Reshaping a nanobody against Porphyromonas structural protein P5

The surface that this nanobody covers on Porphyromonas structural protein P5 is largely helical, rich in arginine and tyrosine, and bordered by loops. All structures and binding outcomes here are computed predictions, with no experiment behind them.

Target sequence: MKKSLPRGLRNNNPLNIRRTSDKWRGLAPTQSDPTFCQFIAPEWGVRAAIVILRNYQRRYHLHTLTEILHRYAPTNENHTERYIERVSTRAKIQRDVPLDLANRDLVYRLIEAMWQVECGVPGDPTAINKGLDLAGL

Starting binder: QVKLEESGGGLVQAGGSLRLSCAASGSISDDSVMGWFRQAPGKEREFVADIRLDDGYTYYADSVKGRFTIYRDNYKNTVYLQMNSLKPEDTAVYYCNAMGPDSGVEYWGQGTQVTVSS

Predicted structure:
């Protein structure tokens, strides 16, 4: 008997990246979720999330946790504020200080905290480290 | 697919002004960013300026700050680069660029030549 898994874990997309016209590396050949991407393994979803954060900084000029999460999770003020607080606390990242996305340890903690918010469970260290490797960290 | 068409390049004397235009055709989302890069002969392509289409936030390279202004058309997917107080060092091919909101898929125009004579 299979146990129910959070949607992000079922999709190998622990950061719940939405489907667009983008052709992410590591997408599964079958895409059965109408809203979220499905990857062949979770490290590809982690890599994709890191690429998104880099582009936020490079082209959208979003540098702090607050700025980034307002774009990443824009649902409403209360939801986004709670998301920021949870990630800031869990990852030990000050919310209004510019992030160094070249710092592997910082990115690990950020991704792990976002994974917890998105999936409701701690991030898998093996998948996160593989994703960091794929993103060149 | 998004297609970008630049116009407005040309020859101008130092101290002069030019306005570049970039029209996007095809499907471009309002949460995209559009901007300009330039490449002088023998140099790497460098960032000039960009603008977020949803809220109009602008960002400039230090070398053009205060001289160049980027802005968007209220109607459509068109951005402009007003270039004032032009210097010979601004001579380059100027490329329009657009980036989608998530994956960072980039679209590039064909480029328009700007030549600033001394």
């Amino acid at each position: 008997m299979k146990k129910s898994l959070p949607r992000g874990l079922r999709n190998n997309n622990p950061l719940n990246i939405r489907r667009t016209s983008d052709k992410w590396r590591g997408l599964a050949p079958t895409q059965s979720d109408p809203t979220f991407c499905q990857f062949i393994a979770p490290e590809w979803g982690v890599r994709a999330a890191i690429v998104i954060l880099r582009n936020y900084q490079r082209r959208y000029h979003l540098h702090t946790l607050t700025e980034i999460l307002h774009r990443y999770a824009p649902t409403n003020e209360n939801h986004t504020e709670r998301y920021i607080e949870r990630v800031s606390t869990r990852a030990k990242i000050q919310r209004d200080v510019p992030l160094d996305l070249a710092n592997r340890d910082l990115v690990y903690r950020l991704i792990e905290a976002m994974w917890q918010v998105e999936c409701g469970v701690p991030g898998d260290p093996t998948a996160i480290n593989k994703g960091l490797d794929l993103a060149g960290l | 697919q998004v297609k970008l068409e630049e116009s407005g390049g040309g020859l101008v004397q130092a101290g002069g002004s030019l306005r570049l235009s970039c029209a996007a055709s095809g499907s471009i989302s309002d949460d995209s960013v559009m901007g300009w890069f330039r490449q002088a002969p023998g140099k790497e392509r460098e960032f000039v300026a960009d603008i977020r289409l949803d809220d109009g936030y602008t960002y400039y390279a230090d070398s053009v700050k205060g001289r160049f202004t980027i802005y968007r058309d209220n109607y459509k997917n068109t951005v402009y680069l007003q270039m004032n107080s032009l210097k010979p060092e601004d001579t380059a091919v100027y490329y329009c660029n657009a980036m989608g909101p998530d994956s960072g898929v980039e679209y590039w125009g064909q480029g328009t030549q700007v030549t600033v004579s001394s």

Numbering is sequential along each chain, not by an antibody scheme. At the start, target Arg59 forms salt bridges with binder Asp50 and Glu106 and a hydrogen bond with binder Asn97, while the binder's Val33, Phe37 and Met99 pack around it. Of the three binding loops, CDR1 and CDR2 meet target Tyr60, CDR2 also covers target His61, and CDR3 reaches target Asp22 and Asn55. Each step builds on the best design so far and is compared with it.

The first step is p.Val33Arg: a much worse predicted binder. Binder Val33, in CDR1, rests against target Arg59 and Tyr60, and with arginine there the binder has no reliable placement. A long, positive side chain probably both crowds and repels target Arg59. Valine stays.

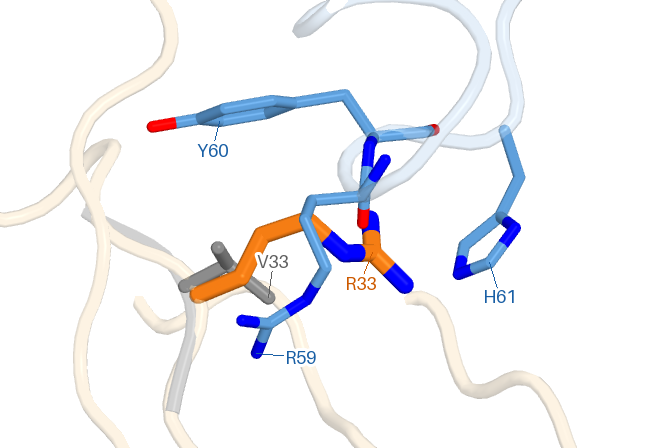
The p.Val33Arg variant laid onto the earlier pose, with the old side chain gray, the new one orange and target Arg59, Tyr60 and His61 blue. Dashes in these pictures mark polar contacts in a single prediction; only those that persist from model to model count as bonds in the text.

Bearing p.Asp31Ser/p.Gly35Arg/p.Asn97Leu, the binder is predicted to bind far less strongly. In CDR1, Asp31 had backbone hydrogen bonds to target Tyr60 and Arg71, and Gly35 grazed target Arg59. The new contacts are uncertain, but leucine cannot replace the side-chain hydrogen bond from binder Asn97 to that arginine, and binder Arg35 would bring a like charge beside it. The set is discarded.

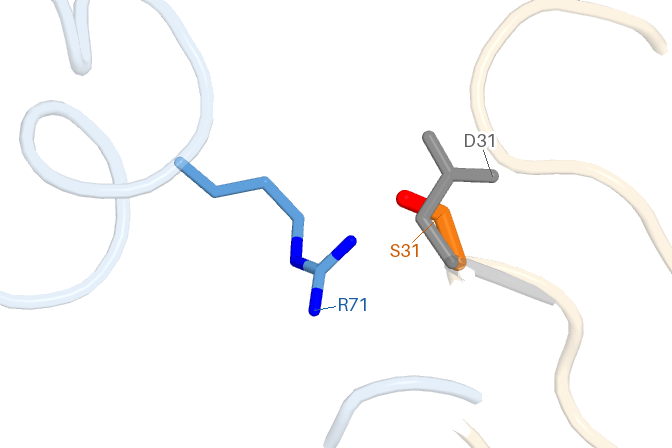
The p.Asp31Ser change laid onto the earlier pose, with target Arg71.

For predicted binding, p.Gly35Leu/p.Gly100Ser/p.Asp102Glu is very harmful. The original residues only brushed the target: Gly35 at target Arg59 and, in CDR3, Gly100 at target Tyr60 and Asp102 at target Thr20, Asp22 and Ile52. Such light contacts do not explain why no convincing complex forms. Each replacement is larger, so crowding is possible, and none is kept.

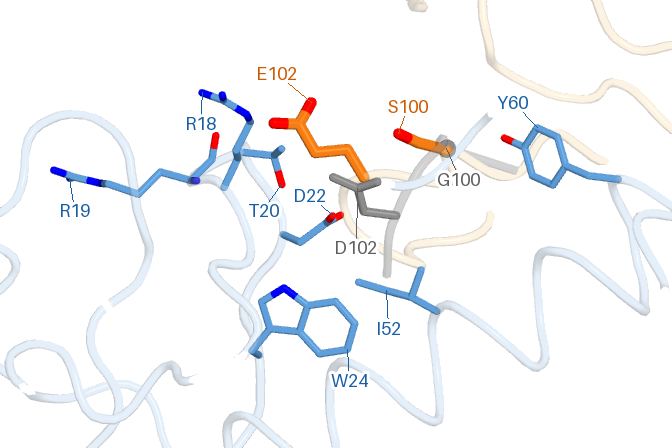
The p.Asp102Glu/p.Gly100Ser changes on the earlier pose, with target Arg18, Arg19, Thr20, Asp22, Trp24, Ile52 and Tyr60.

Next comes p.Arg52Ile/p.Asn97Met/p.Pro101Ile: a much worse binder in the model. Arg52, in CDR2, lay against target Tyr60 and hydrogen-bonded to its backbone, binder Asn97 bonded to target Arg59, and binder Pro101 had no stable partner. The variant cannot be placed with confidence, perhaps because nonpolar side chains give up those hydrogen bonds. The starting design stands.

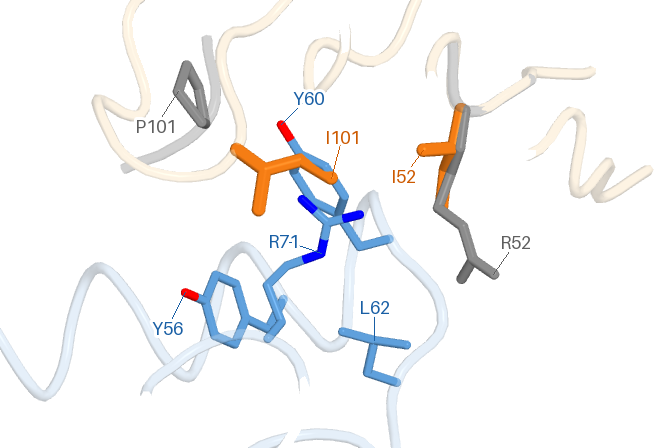
The p.Pro101Ile/p.Arg52Ile changes on the earlier pose, with target Tyr56, Tyr60, Leu62 and Arg71.

With p.Asp31Asn/p.Asp102Asn/p.Glu106Asp, the binder is expected to bind much more weakly. Its position on the target becomes uncertain. Binder Glu106 formed salt bridges with target Arg58 and Arg59, which a shorter aspartate may struggle to reach. Neutralizing binder Asp31 and Asp102 also removes negative charge facing an arginine-rich surface. These effects cannot be separated, and the set is dropped.

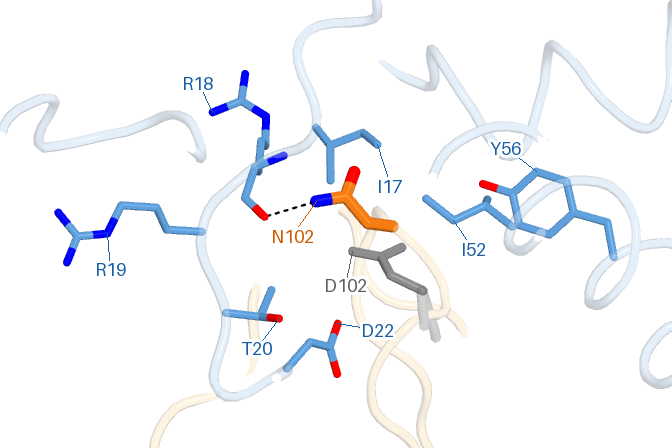
The p.Asp102Asn change with target Ile17, Arg18, Arg19, Thr20, Asp22, Ile52 and Tyr56.

For modelled binding, p.Asp31Glu/p.Asp50Asn/p.Tyr59Val is severely damaging. In CDR2, Asp50 paired with target Arg59 and hydrogen-bonded to target His61, against which binder Tyr59 also rested. No dependable complex emerges, but asparagine cannot form the salt bridge and valine offers less surface than tyrosine. Those losses seem likelier causes than lengthening binder Asp31, which bonded through its backbone. Nothing is carried forward.

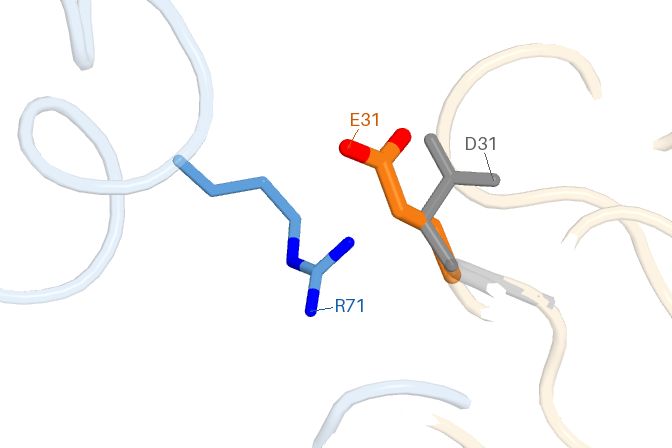
The p.Asp31Glu change on the earlier pose, with target Arg71.

The next step is p.Ser32Tyr/p.Asp102Asn/p.Gly104Asp: a far better predicted binder. The old residues made only glancing contacts. Now binder Tyr32 hydrogen-bonds to target Asp22, and the backbone of binder Asn102 bonds to target Trp24. Binder Asp104 lies against target Trp24 and Arg25, bonds to the latter's backbone and forms a salt bridge with target Arg47. Backbone hydrogen bonds also appear from binder Val33 and Met99 to target Tyr60 and from binder Pro101 to target Asn55, while binder Asp31 loses its bond to target Arg71. Giving underused positions polar partners plausibly explains the gain, though no change can be credited alone. This becomes the best design so far.

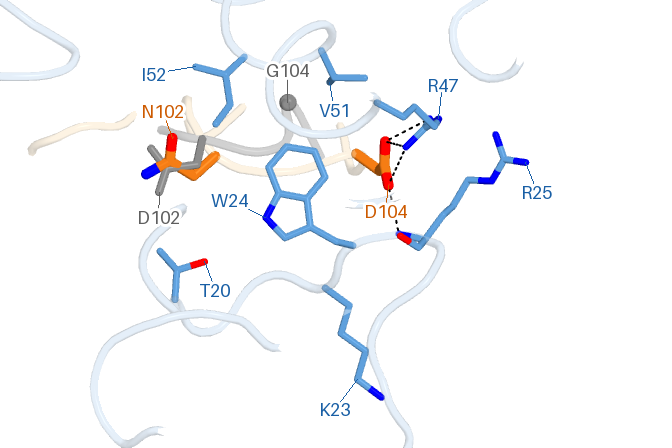
The p.Gly104Asp/p.Asp102Asn changes, old binder laid onto the new pose, with target Thr20, Lys23, Trp24, Arg25, Arg47, Val51 and Ile52.

Carrying p.Ser27Arg/p.Asp50Pro/p.Tyr57Phe, the binder is computed to bind far less strongly. Binder Ser27 only skimmed target Ser21, while binder Asp50 and Tyr57 met target His61. The variant has no trustworthy placement and is set aside. Proline removes the salt bridge from binder Asp50 to target Arg59, as asparagine did, and may also distort the backbone.

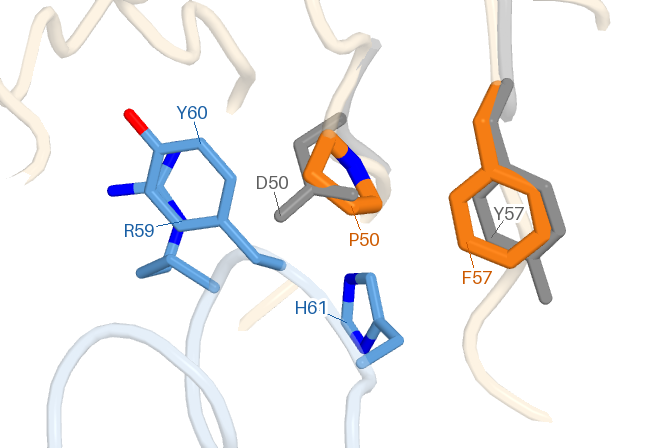
The p.Tyr57Phe/p.Asp50Pro changes on the earlier pose, with target Arg59, Tyr60 and His61.

For predicted binding, p.Pro101Ile alone is beneficial. Isoleucine keeps proline's backbone bond to target Asn55 and its packing against target Tyr56 and Tyr60, and adds packing against that asparagine. Binder Tyr32 and Val105 also settle against target Asp22. The closer fit apparently outweighs the loss of backbone bonds from binder Asp31, Val33 and Met99 to target Tyr60. Isoleucine is kept, a reminder that a change from a losing set can help in another setting.

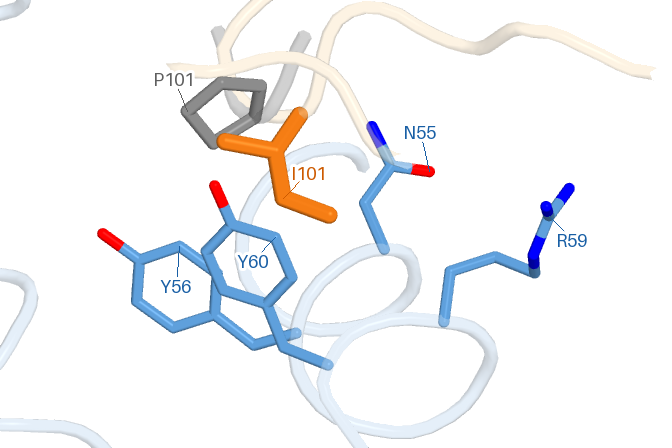
The p.Pro101Ile change with target Asn55, Tyr56, Arg59 and Tyr60.

Then comes p.Asp104Ile: a much worse binder by prediction. Isoleucine can reproduce neither the salt bridge to target Arg47 nor the side-chain hydrogen bond to the backbone of target Arg25, and the binder no longer finds a clear position. Because the change is isolated, it strongly suggests that this site needs polar chemistry more than bulk. Aspartate stays.

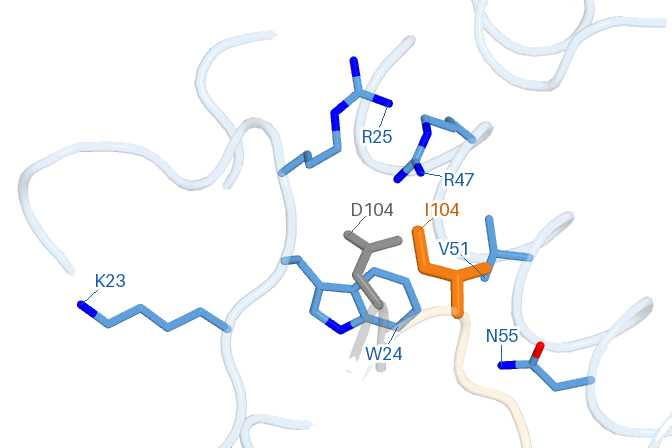
The p.Asp104Ile change on the earlier pose, with target Lys23, Trp24, Arg25, Arg47, Val51 and Asn55.

Bearing p.Gly35Arg alone, the binder is predicted to hold the target much less strongly. Glycine scarcely touched target Arg59, and the variant gives no credible complex. Together with the earlier arginine and leucine variants here, this suggests that glycine leaves room for the target's side chain. It is retained.

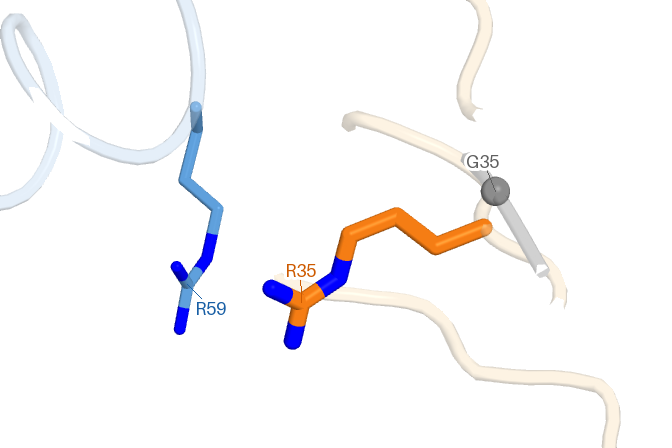
The p.Gly35Arg change with target Arg59.

For computed binding, p.Asp54Asn/p.Ile101Thr/p.Val105Leu is very harmful. Asp54, in CDR2, had a salt bridge with target Arg71, whereas asparagine merely grazes target Tyr60 and Arg71. Binder Thr101 keeps the backbone bond and tyrosine contacts but stops packing against target Asn55, and binder Leu105 meets target Asp22 as valine did. The lost bridge and packing probably outweigh any relief from binder Arg52 no longer sitting near the like charge of target Arg71. The set is rejected.

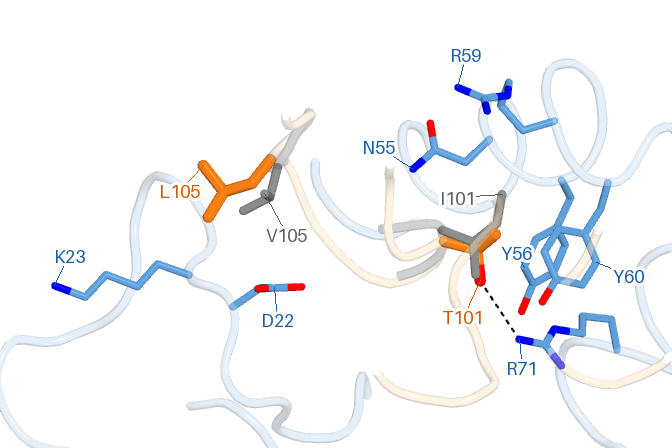
The p.Ile101Thr/p.Val105Leu changes with target Asp22, Lys23, Asn55, Tyr56, Arg59, Tyr60 and Arg71.

The following step is p.Tyr57Arg/p.Ile101Pro/p.Val105Asn: a worse modelled binder. Binder position 57 has no stable contact before or after. Proline gives up packing against target Asn55, and binder Asn105 only brushes target Asp22 and Lys23. The backbone bonds that proline previously allowed to target Tyr60 return, but binder Arg52 loses its hydrogen bond there, and binder Asp50 and Asp104 lose packing against target His61 and Arg25, respectively. A looser fit may be responsible, and the best design so far is unchanged.

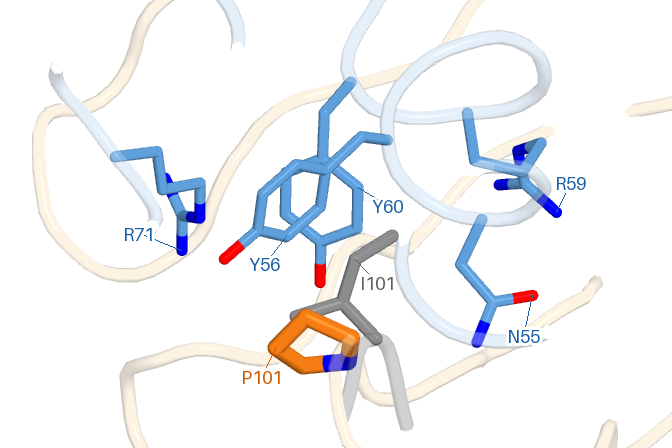
The p.Ile101Pro change with target Asn55, Tyr56, Arg59, Tyr60 and Arg71.

With p.Asn97Asp/p.Gly100Asn/p.Ile101Pro, the binder is expected to bind more strongly. Binder Asp97 turns the hydrogen bond with target Arg59 into a salt bridge, while binder Asn100, like glycine, makes only faint contact. This time proline preserves the packing against target Asn55, Tyr56 and Tyr60. Binder Asn102 gains a hydrogen bond and packing with target Tyr56, and binder Asp31 regains its backbone bond to target Tyr60, though binder Asp104 stops packing against target Arg25. The new charge pair is a plausible cause but is not tested alone. All three changes are carried forward.

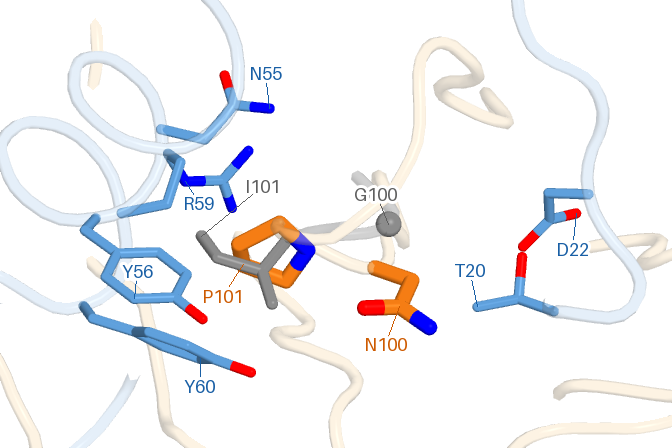
The p.Ile101Pro/p.Gly100Asn changes with target Thr20, Asp22, Asn55, Tyr56, Arg59 and Tyr60.

For predicted binding, p.Val105Gly is essentially inconsequential. Valine in CDR3 leaned on target Asp22, whereas glycine only grazes target Lys23. That packing seems to contribute little, but with no gain from removing it, valine stays.

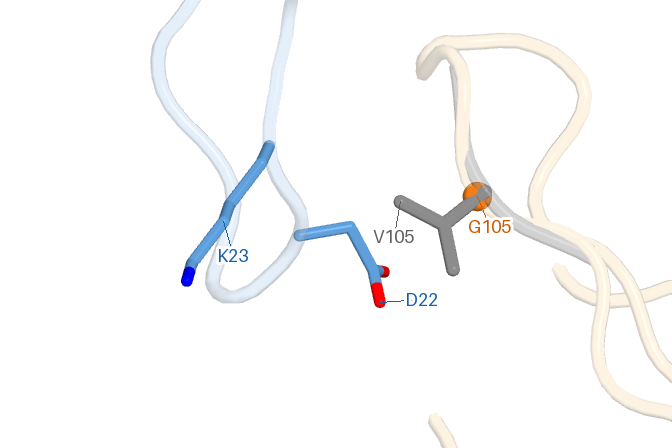
The p.Val105Gly change with target Asp22 and Lys23.

The best design overall carries p.Ser32Tyr/p.Asn97Asp/p.Gly100Asn/p.Asp102Asn/p.Gly104Asp. It is predicted to bind far better than the start, with a confidently modelled interface.

Final binder: QVKLEESGGGLVQAGGSLRLSCAASGSISDDYVMGWFRQAPGKEREFVADIRLDDGYTYYADSVKGRFTIYRDNYKNTVYLQMNSLKPEDTAVYYCDAMNPNSDVEYWGQGTQVTVSS

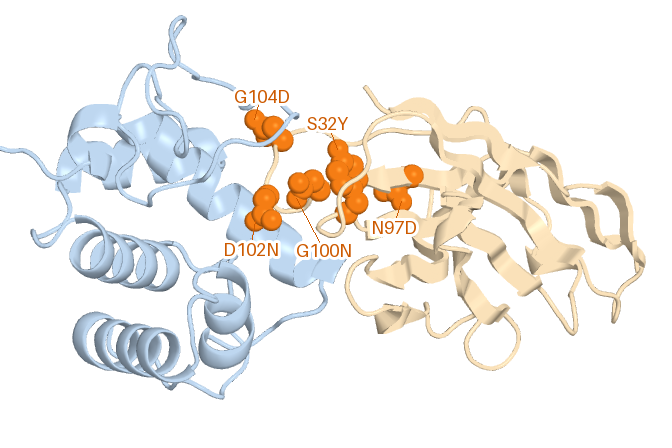
The whole final complex, target pale blue and binder pale orange, with side chains that differ from the start as orange spheres.

Against this target, the predictions favor acidic side chains placed to meet arginines: binder Asp50, Asp97 and Glu106 around target Arg59, binder Asp54 at target Arg71 and, with the most direct support, binder Asp104 at target Arg47. They favor nonpolar packing from binder Val33, Phe37 and Met99 around target Arg59, and proline or isoleucine at binder position 101 against target Tyr56 and Tyr60. In the best design, binder Tyr57 and Tyr59 cover target His61, while binder Tyr32, Arg52 and Asn102 hydrogen-bond to target Asp22, Tyr60 and Tyr56, respectively. Binder position 105 can do without its side chain. The predictions disfavor arginine at binder position 33, bulk in place of binder Gly35, and variants that remove or shorten the salt-bridging acids.